Biochemist: The target is the DUF4232 domain-containing protein from Nonomuraea, and the sequence may be one domain of it.
Target sequence: MRRFTTATIVAGLLLAGGAAPALAGESAAAPRCTAAQLQVRLGAVDAGAGNRNAPLVFTNRSRTACTLYGHPGLIMIDKQGDTLRTRVRRTTGPKRQVTVKPGATARTSLHWTVIETGDEKNCPSPSRLLVIPPDEQSYVNVPFAAGPVCDGGRLDVTPLT
The binder is a minibinder of 80 residues.
Starting binder sequence: NEEEKEEIEEVLKEVLKELKKSGGGTFTAKSMLKVLKKFLKENKNVKIVRKILKFVKKLYGDPDTEITESEIMAIAHILV

Structure prediction before any mutation:
């Protein structure tokens, strides 16, 4: 019973506590936005000469800031709930990480044509748009009542800003 | 259909793994179809792979259509 000197004090082991301040002191960028944090809507449609332009507006409806970077994914759905041919064309341009505070917005610009191309006879005619935030696997279901999307369902989309 | 969604997700992860072997950061409908057809030749999850293949052909008629990793993984949420 006299081996206390094993004490052992491994007091030196307590020095591993030095790692704790580093963990506590690290500042991380806000996490990416999830589909659940976002409300998405199609804004006003500007129409002319068979061209359609509209913003797609992403509002952070959560209580925490989150980030978006790049282009959304898009899938068109008809009024029966069936998937339509969708051809997303992502425009080039500067990409920036957008920090979206609670209640703030980010947006992309959509462009499409309502003019049949080549031998096209039936343009996709969506009623809904499934919007997949960048790096997300879930989607937001968005009303889309802006006429046919011709050229094989082509939607041109800009980087989120 | 949570079991089916998980099976679809597992297959899609394997598709992504195969697509990433080619390098580059972008995938096309053509490249995804090629991987799915390879999986059919290998008898890998044939029922699930056929379901995904049919969906991809319907959605991405233009073989040069760019598809993102996010869009690929979202297929499991859409098919279920």
């Amino acid at each position: 019973m006299r081996r206390f000197t094993t004490a052992t004090i491994v007091a030196g082991l307590l020095l591993a506590g030095g790692a704790a301040p580093a963990l506590a002191g690290e500042s991380a960028a806000a996490p990416r936005c999830t589909a659940a944090q976002l409300q998405v809507r199609l804004g006003a449609v500007d129409a002319g000469a068979g061209n359609r332009n509209a913003p797609l507006v992403f509002t952070n409806r959560s209580r925490t800031a989150c980030t978006l970077y790049g282009h959304p994914g898009l899938i068109m759905i008809d009024k029966q709930g069936d998937t339509l041919r969708t051809r997303v064309r992502r425009t080039t341009g500067p990409k920036r990480q957008v920090t979206v505070k609670p209640g703030a917005t980010a947006r992309t610009s959509l462009h499409w044509t309502v003019i049949e191309t080549g031998d096209e006879k039936n343009c996709p005619s969506p009623s809904r748009l499934l919007v997949i935030p960048p790096d997300e696997q879930s989607y937001v279901n968005v009303p889309f009542a802006a006429g046919p999307v011709c050229d094989g369902g082509r939607l041109d989309v800009t980087p989120l800003t | 259909n949570e079991e089916e969604k998980e099976e679809i997700e597992e297959v899609l992860k394997e598709v992504l793994k195969e697509l990433k072997k080619s390098g580059g950061g972008t995938f096309t409908a053509k490249s995804m179809l090629k991987v799915l057809k390879k999986f059919l030749k290998e008898n890998k999850n044939v029922k699930i792979v056929r379901k995904i293949l049919k969906f991809v052909k319907k959605l991405y008629g233009d073989p040069d259509t760019e598809i993102t990793e996010s869009e690929i993984m979202a297929i499991a949420h859409i098919l279920v």
Everything said here about structure or binding, outcomes included, comes from computer prediction, not from measurement. The first candidate carries G61P+H77N. What do the original residues do?

Structural biologist: The binder's G61 sits in the loop after helix 3 and only grazes the target's R85. H77, on helix 4, packs against the target's Q137 and Y139. Together, the two mutations are computed to be strongly favorable, so this candidate becomes the current lead. In the new model, P61 packs on R85, while N77 hydrogen-bonds to the backbone of Q137 and still packs on Y139. The binder's E9 also gains a hydrogen bond to Q137. A likely reason is that asparagine's small polar side chain suits an exposed strip of backbone, but the pair was tested together, so neither mutation can claim the gain.

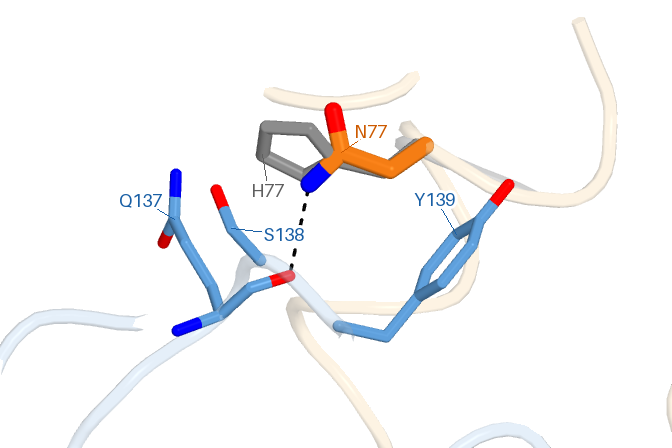
The mutation H77N, with the old side chain in gray, the new one in orange and the target's Q137, S138 and Y139 in blue. In every panel, a dashed line is a polar contact in that particular model; only those that persist from model to model count as bonds in the text.

Biochemist: The same loop is changed again in the next candidate, P61K+D62Y. What is at stake there?

Structural biologist: In the current lead, P61 packs on the target's R85, and D62 packs on R87 and forms a salt bridge with it. Swapping both is computed to be neutral, and the lead stays as it was. K61 still packs on R85 despite sharing its positive charge, and Y62 covers R87 and reaches G152. Perhaps the tyrosine's broad ring makes up for the lost salt bridge, though the paired test can't show that.

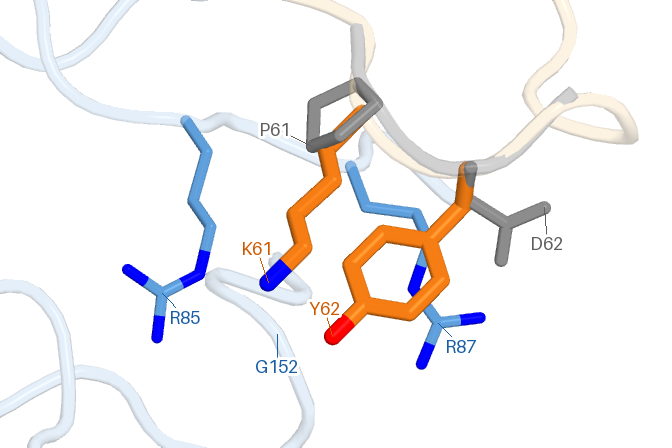
The mutations P61K and D62Y beside the target's R85, R87 and G152.

Biochemist: Now a single mutation, L59V, near the end of helix 3. What does the leucine contribute?

Structural biologist: Its side chain packs on the target's I75, and its backbone hydrogen-bonds with the backbone of T86. Shortening it to valine is computed to be favorable, by a plain margin, and the candidate is the new lead. The backbone hydrogen bond to T86 remains, the packing on I75 disappears, and the neighboring K58 gains a hydrogen bond to the backbone of T83. The contacts don't fully explain the improvement. One inference is that a smaller side chain is enough here, since the backbone makes the contact that persists.

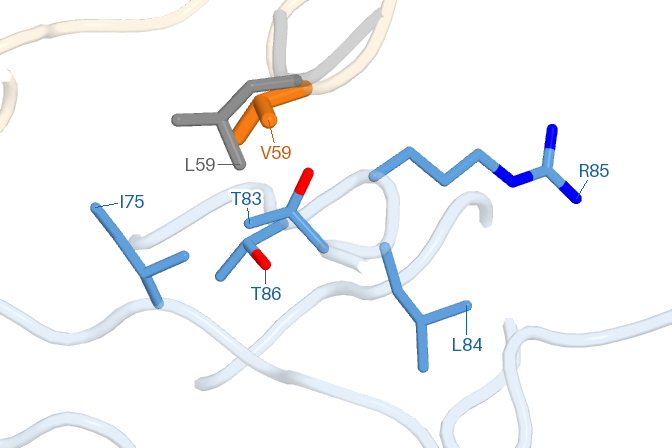
The mutation L59V near the target's I75, T83, L84, R85 and T86.

Biochemist: K58 is itself replaced in the next candidate, K58Q+I78F. What does I78 do before the change?

Structural biologist: I78 lies on helix 4 and packs on the target's L130 and Y139, a greasy patch. K58 holds the backbone of T83. The combination is computed to be strongly unfavorable, and the current lead is kept. Oddly, the altered residues still have partners: Q58 hydrogen-bonds to T83, and F78 packs on L130, Y139 and also I75. The losses are elsewhere, as E9 lets go of Q137, F55 leaves T83 and T65 leaves R87. The larger phenylalanine may crowd this patch and shift the binder, but the glutamine could share the blame.

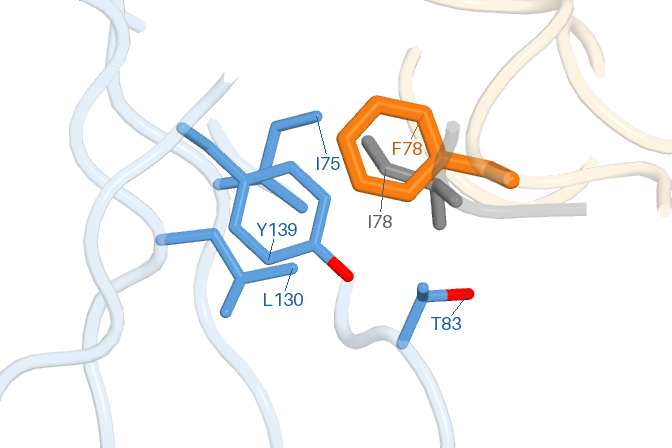
The mutation I78F with the target's I75, T83, L130 and Y139.

Biochemist: Next is T68I, in the loop just before helix 4. What does the threonine touch?

Structural biologist: It packs on the target's R90. The mutation is computed to be neutral, so the lead is unchanged. I68 packs on R90 just as the threonine did, while S70 trades its hydrogen bonds to the backbone of D135 and E136 for simple packing on D135. Seemingly, R90 accepts either side chain as a neighbor, as both can offer it a nonpolar surface.

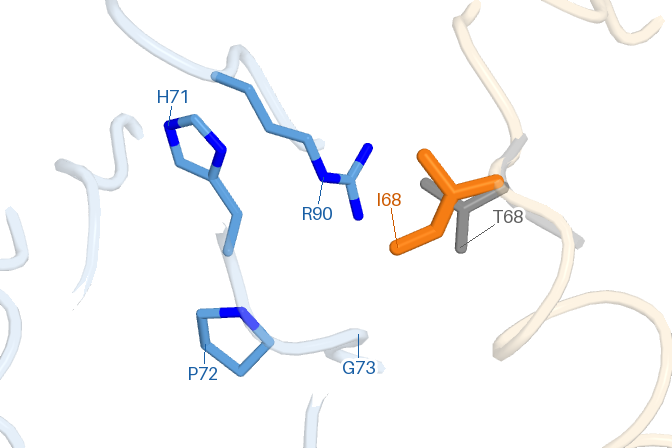
The mutation T68I near the target's H71, P72, G73 and R90.

Biochemist: Then comes E9D+E71P, touching helix 1 and helix 4. What do the two glutamates do?

Structural biologist: E9 hydrogen-bonds to the target's Q137. E71 is busier: it packs on G73, hydrogen-bonds to the backbone of L74 and forms a salt bridge with R90. Replacing both is computed to be unfavorable, and the lead stands. D9, one carbon shorter, hardly meets Q137, and P71 makes only slight contact with G73 and I132. Proline has no charge to pair with R90, which probably matters, although the shorter D9 may contribute too.

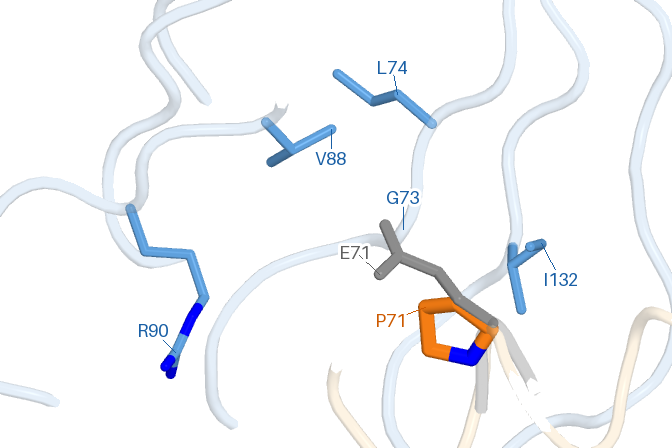
The mutation E71P with the target's G73, L74, V88, R90 and I132.

Biochemist: What about T26I+V56A, in the loop after helix 1 and in helix 3?

Structural biologist: Neither original residue has a lasting contact with the target. This candidate is computed to be neutral, and the lead carries on. I26 and A56 don't reach the target either, which probably explains why the prediction hardly moves.

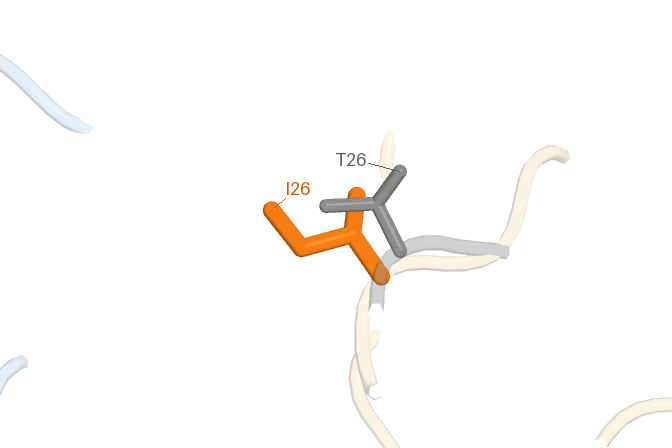
The mutation T26I, with no target residue close enough to be drawn.

Biochemist: D62 returns alone in D62Q. Does its charge matter?

Structural biologist: In the current lead, D62 packs on the target's R87, without the salt bridge seen in earlier models. Changing it to glutamine is computed to make no real difference, so D62 stays. Q62 still packs on R87 and adds a hydrogen bond to it, while F55 loses its packing on T83. It seems a polar, uncharged side chain can partner this arginine about as well as an acid.

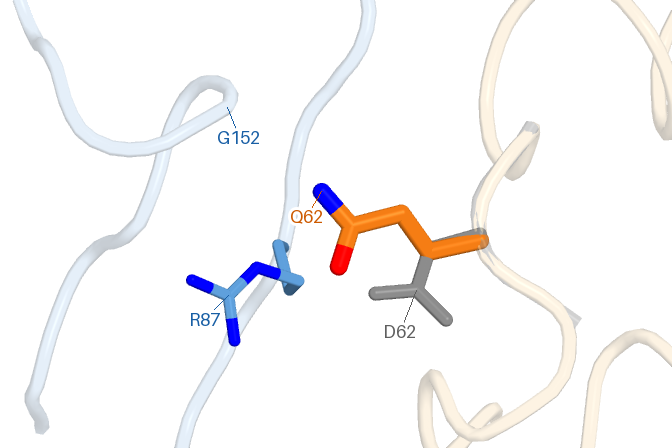
The mutation D62Q beside the target's R87 and G152.

Biochemist: F39V trims a large aromatic residue on helix 2. Does F39 meet the target?

Structural biologist: No, it has no steady contact there. The mutation is computed to be neutral, and the lead is retained. V39 is equally remote, though D62 regains its salt bridge with R87 in this model. With no contact at position 39 to gain or lose, a flat result is unsurprising.

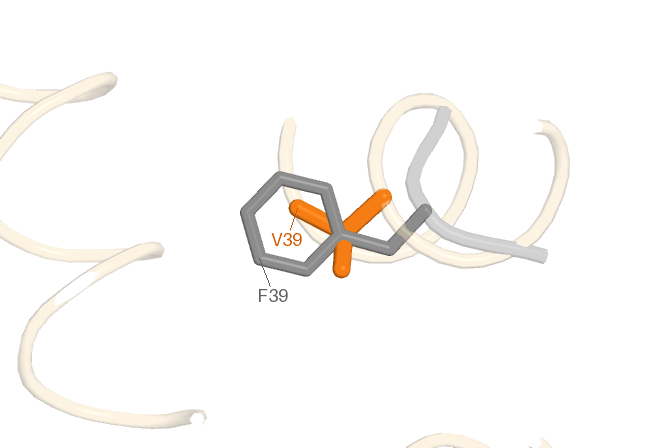
The mutation F39V, with no target residue near enough to be drawn.

Biochemist: The next candidate, T26I+T68I, joins two mutations already seen in other candidates. Does pairing them change anything?

Structural biologist: T26 starts without a target contact, and T68 starts packed on R90. Together the isoleucines are computed to be neutral, leaving the lead in place. I26 remains out of reach and I68 stays on R90. S70 again swaps its backbone hydrogen bonds to D135 and E136 for packing on D135. That fits the idea that position 68 tolerates either side chain beside R90.

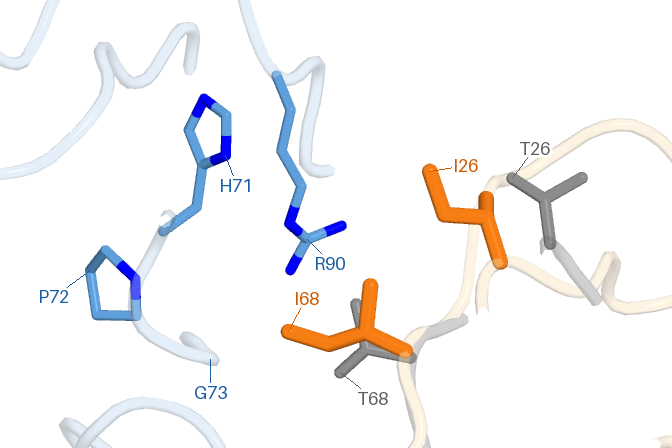
The mutations T68I and T26I, with the target's H71, P72, G73 and R90.

Biochemist: And T26I by itself?

Structural biologist: The threonine has no target contact to lose. Alone, the mutation is also computed to be neutral, and the lead is not replaced. I26 touches nothing on the target, and the one change in contacts is that F55 no longer packs on T83. Position 26 is probably too far from the target to matter directly.

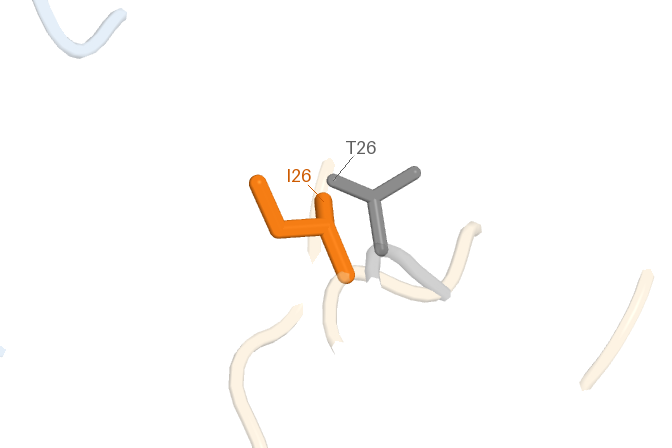
The mutation T26I on its own, with no target residue in drawing range.

Biochemist: E71R puts a positive charge where the glutamate was. What does that position face?

Structural biologist: In the lead, E71 packs on the target's G73, hydrogen-bonds to the backbone of L74 and pairs with the positively charged R90. Reversing its charge is computed to be strongly unfavorable, so E71 is kept. R71 finds other partners, hydrogen-bonding to the backbone of the target's H71 and packing on P72, G73 and I132, but it now sits close to R90 with the same charge. E9, T65 and T68 also lose their contacts. Repulsion between the two arginines is the likely cause, and this time the mutation stands alone.

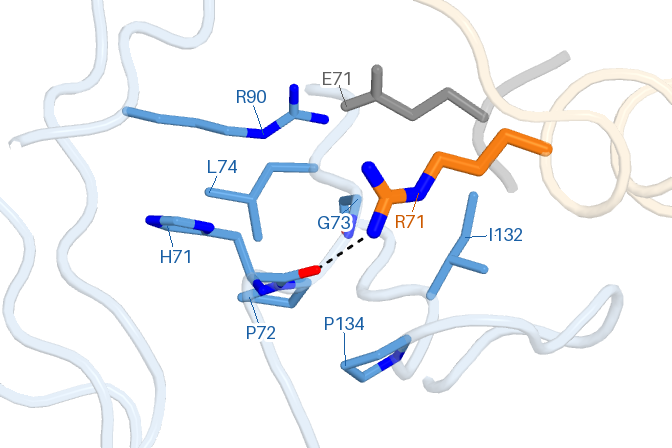
The mutation E71R among the target's H71, P72, G73, L74, R90, I132 and P134.

Biochemist: E9M+A74K alters helix 1 and helix 4 together. What do those residues hold?

Structural biologist: E9 hydrogen-bonds to the target's Q137, and A74 packs on I132 and Q137. The double change is computed to be strongly unfavorable, and the lead survives. The prediction doesn't settle on a reliable placement for the binder, so no new contacts can be described. A long, charged lysine is a poor match for the space a small alanine fills against I132, which may be the reason, but methionine at position 9 can't be ruled out.

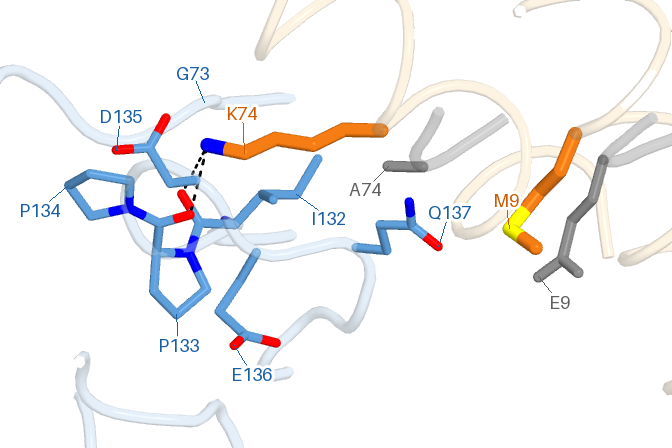
The mutations A74K and E9M, with the target's G73, I132, P133, P134, D135, E136 and Q137.

Biochemist: E6K also reverses a charge, this time on helix 1. Is E6 part of the interface?

Structural biologist: It has no steady contact with the target. The mutation is computed to be neutral, and E6 remains in the lead. K6 makes no contact either. Unlike position 71, this one has no charged partner on the target, so the reversal probably has little to act on.

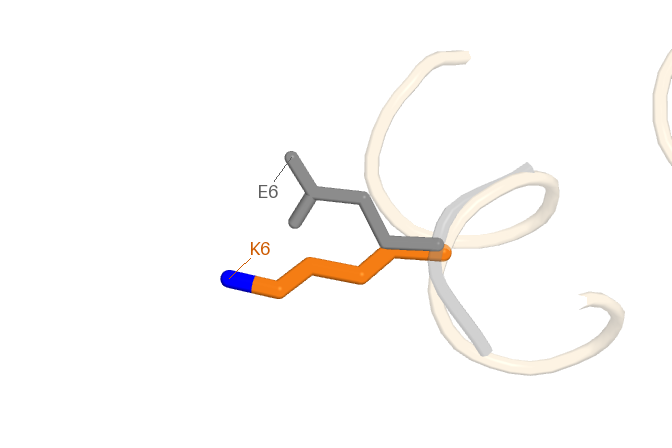
The mutation E6K, with no target residue close enough to be drawn.

Biochemist: M32F enlarges a side chain on helix 2. What does M32 touch?

Structural biologist: Nothing on the target. Phenylalanine is computed to be neutral here, so the lead doesn't change. F32 is just as far away, and its extra bulk seems to have no target surface to cover.

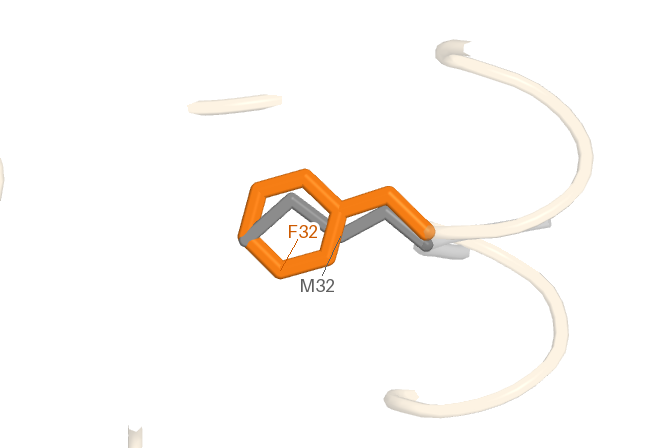
The mutation M32F, with no target residue within drawing range.

Biochemist: Finally, E69P places a proline near the start of helix 4, two residues before E71. Does E69 have a partner?

Structural biologist: None on the target. The proline is computed to be neutral, and the lead keeps E69. P69 makes no contact either, and the neighboring contacts hold. Proline is often tolerated in the first turn of a helix, which may be why it does no harm.

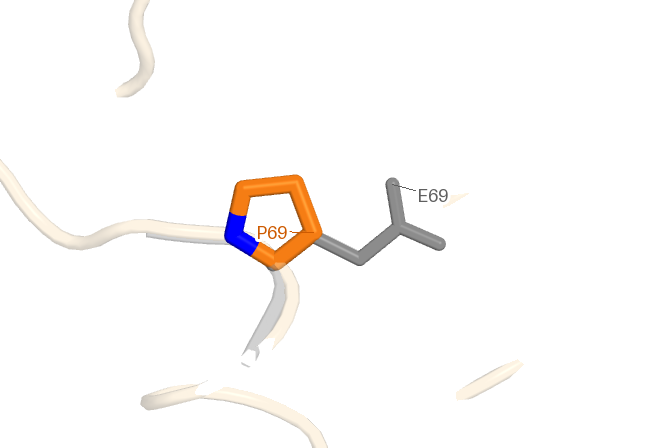
The mutation E69P, with no target residue near enough to be drawn.

Biochemist: Which design is the overall best, then?

Structural biologist: The one carrying G61P, H77N and L59V, which is computed to be far more favorable than the starting design.
Final binder sequence: NEEEKEEIEEVLKEVLKELKKSGGGTFTAKSMLKVLKKFLKENKNVKIVRKILKFVKKVYPDPDTEITESEIMAIANILV

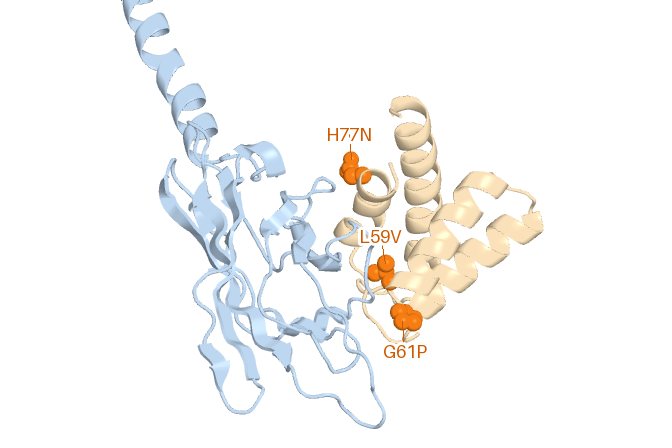
The whole final complex, with the target in pale blue, the binder in pale orange and the side chains that differ from the start as orange spheres.

Biochemist: What does this target want from a binder?

Structural biologist: The predictions favor helix 4 as the main contact surface, supported by the end of helix 3 and the loop between them. The clearest lesson is at position 71: an acid that pairs with the target's R90 and holds the backbone of L74. Arginine there is strongly disfavored by itself, and proline fares badly in a paired test.

Along the same helix, the predictions favor a small residue at 74 against I132 and Q137, a medium-sized greasy one at 78 against L130 and Y139, and asparagine at 77 for the backbone of Q137. The evidence for all three comes from paired mutations, so it is suggestive only. Valine at 59 is better supported, having been tested alone.

The loop is more forgiving. Position 62 needs something that can lie against R87, whether aspartate, glutamine or, in a pair, tyrosine. Position 68 accepts threonine or isoleucine beside R90. Proline at 61 arrives with a large gain, yet lysine there, paired with D62Y, costs nothing.

What to avoid, then, is positive charge facing R90 and, more tentatively, a long charged side chain at 74 or extra bulk at 78. Mutations at 6, 26, 32, 39 and 69, away from the target, are predicted to change little.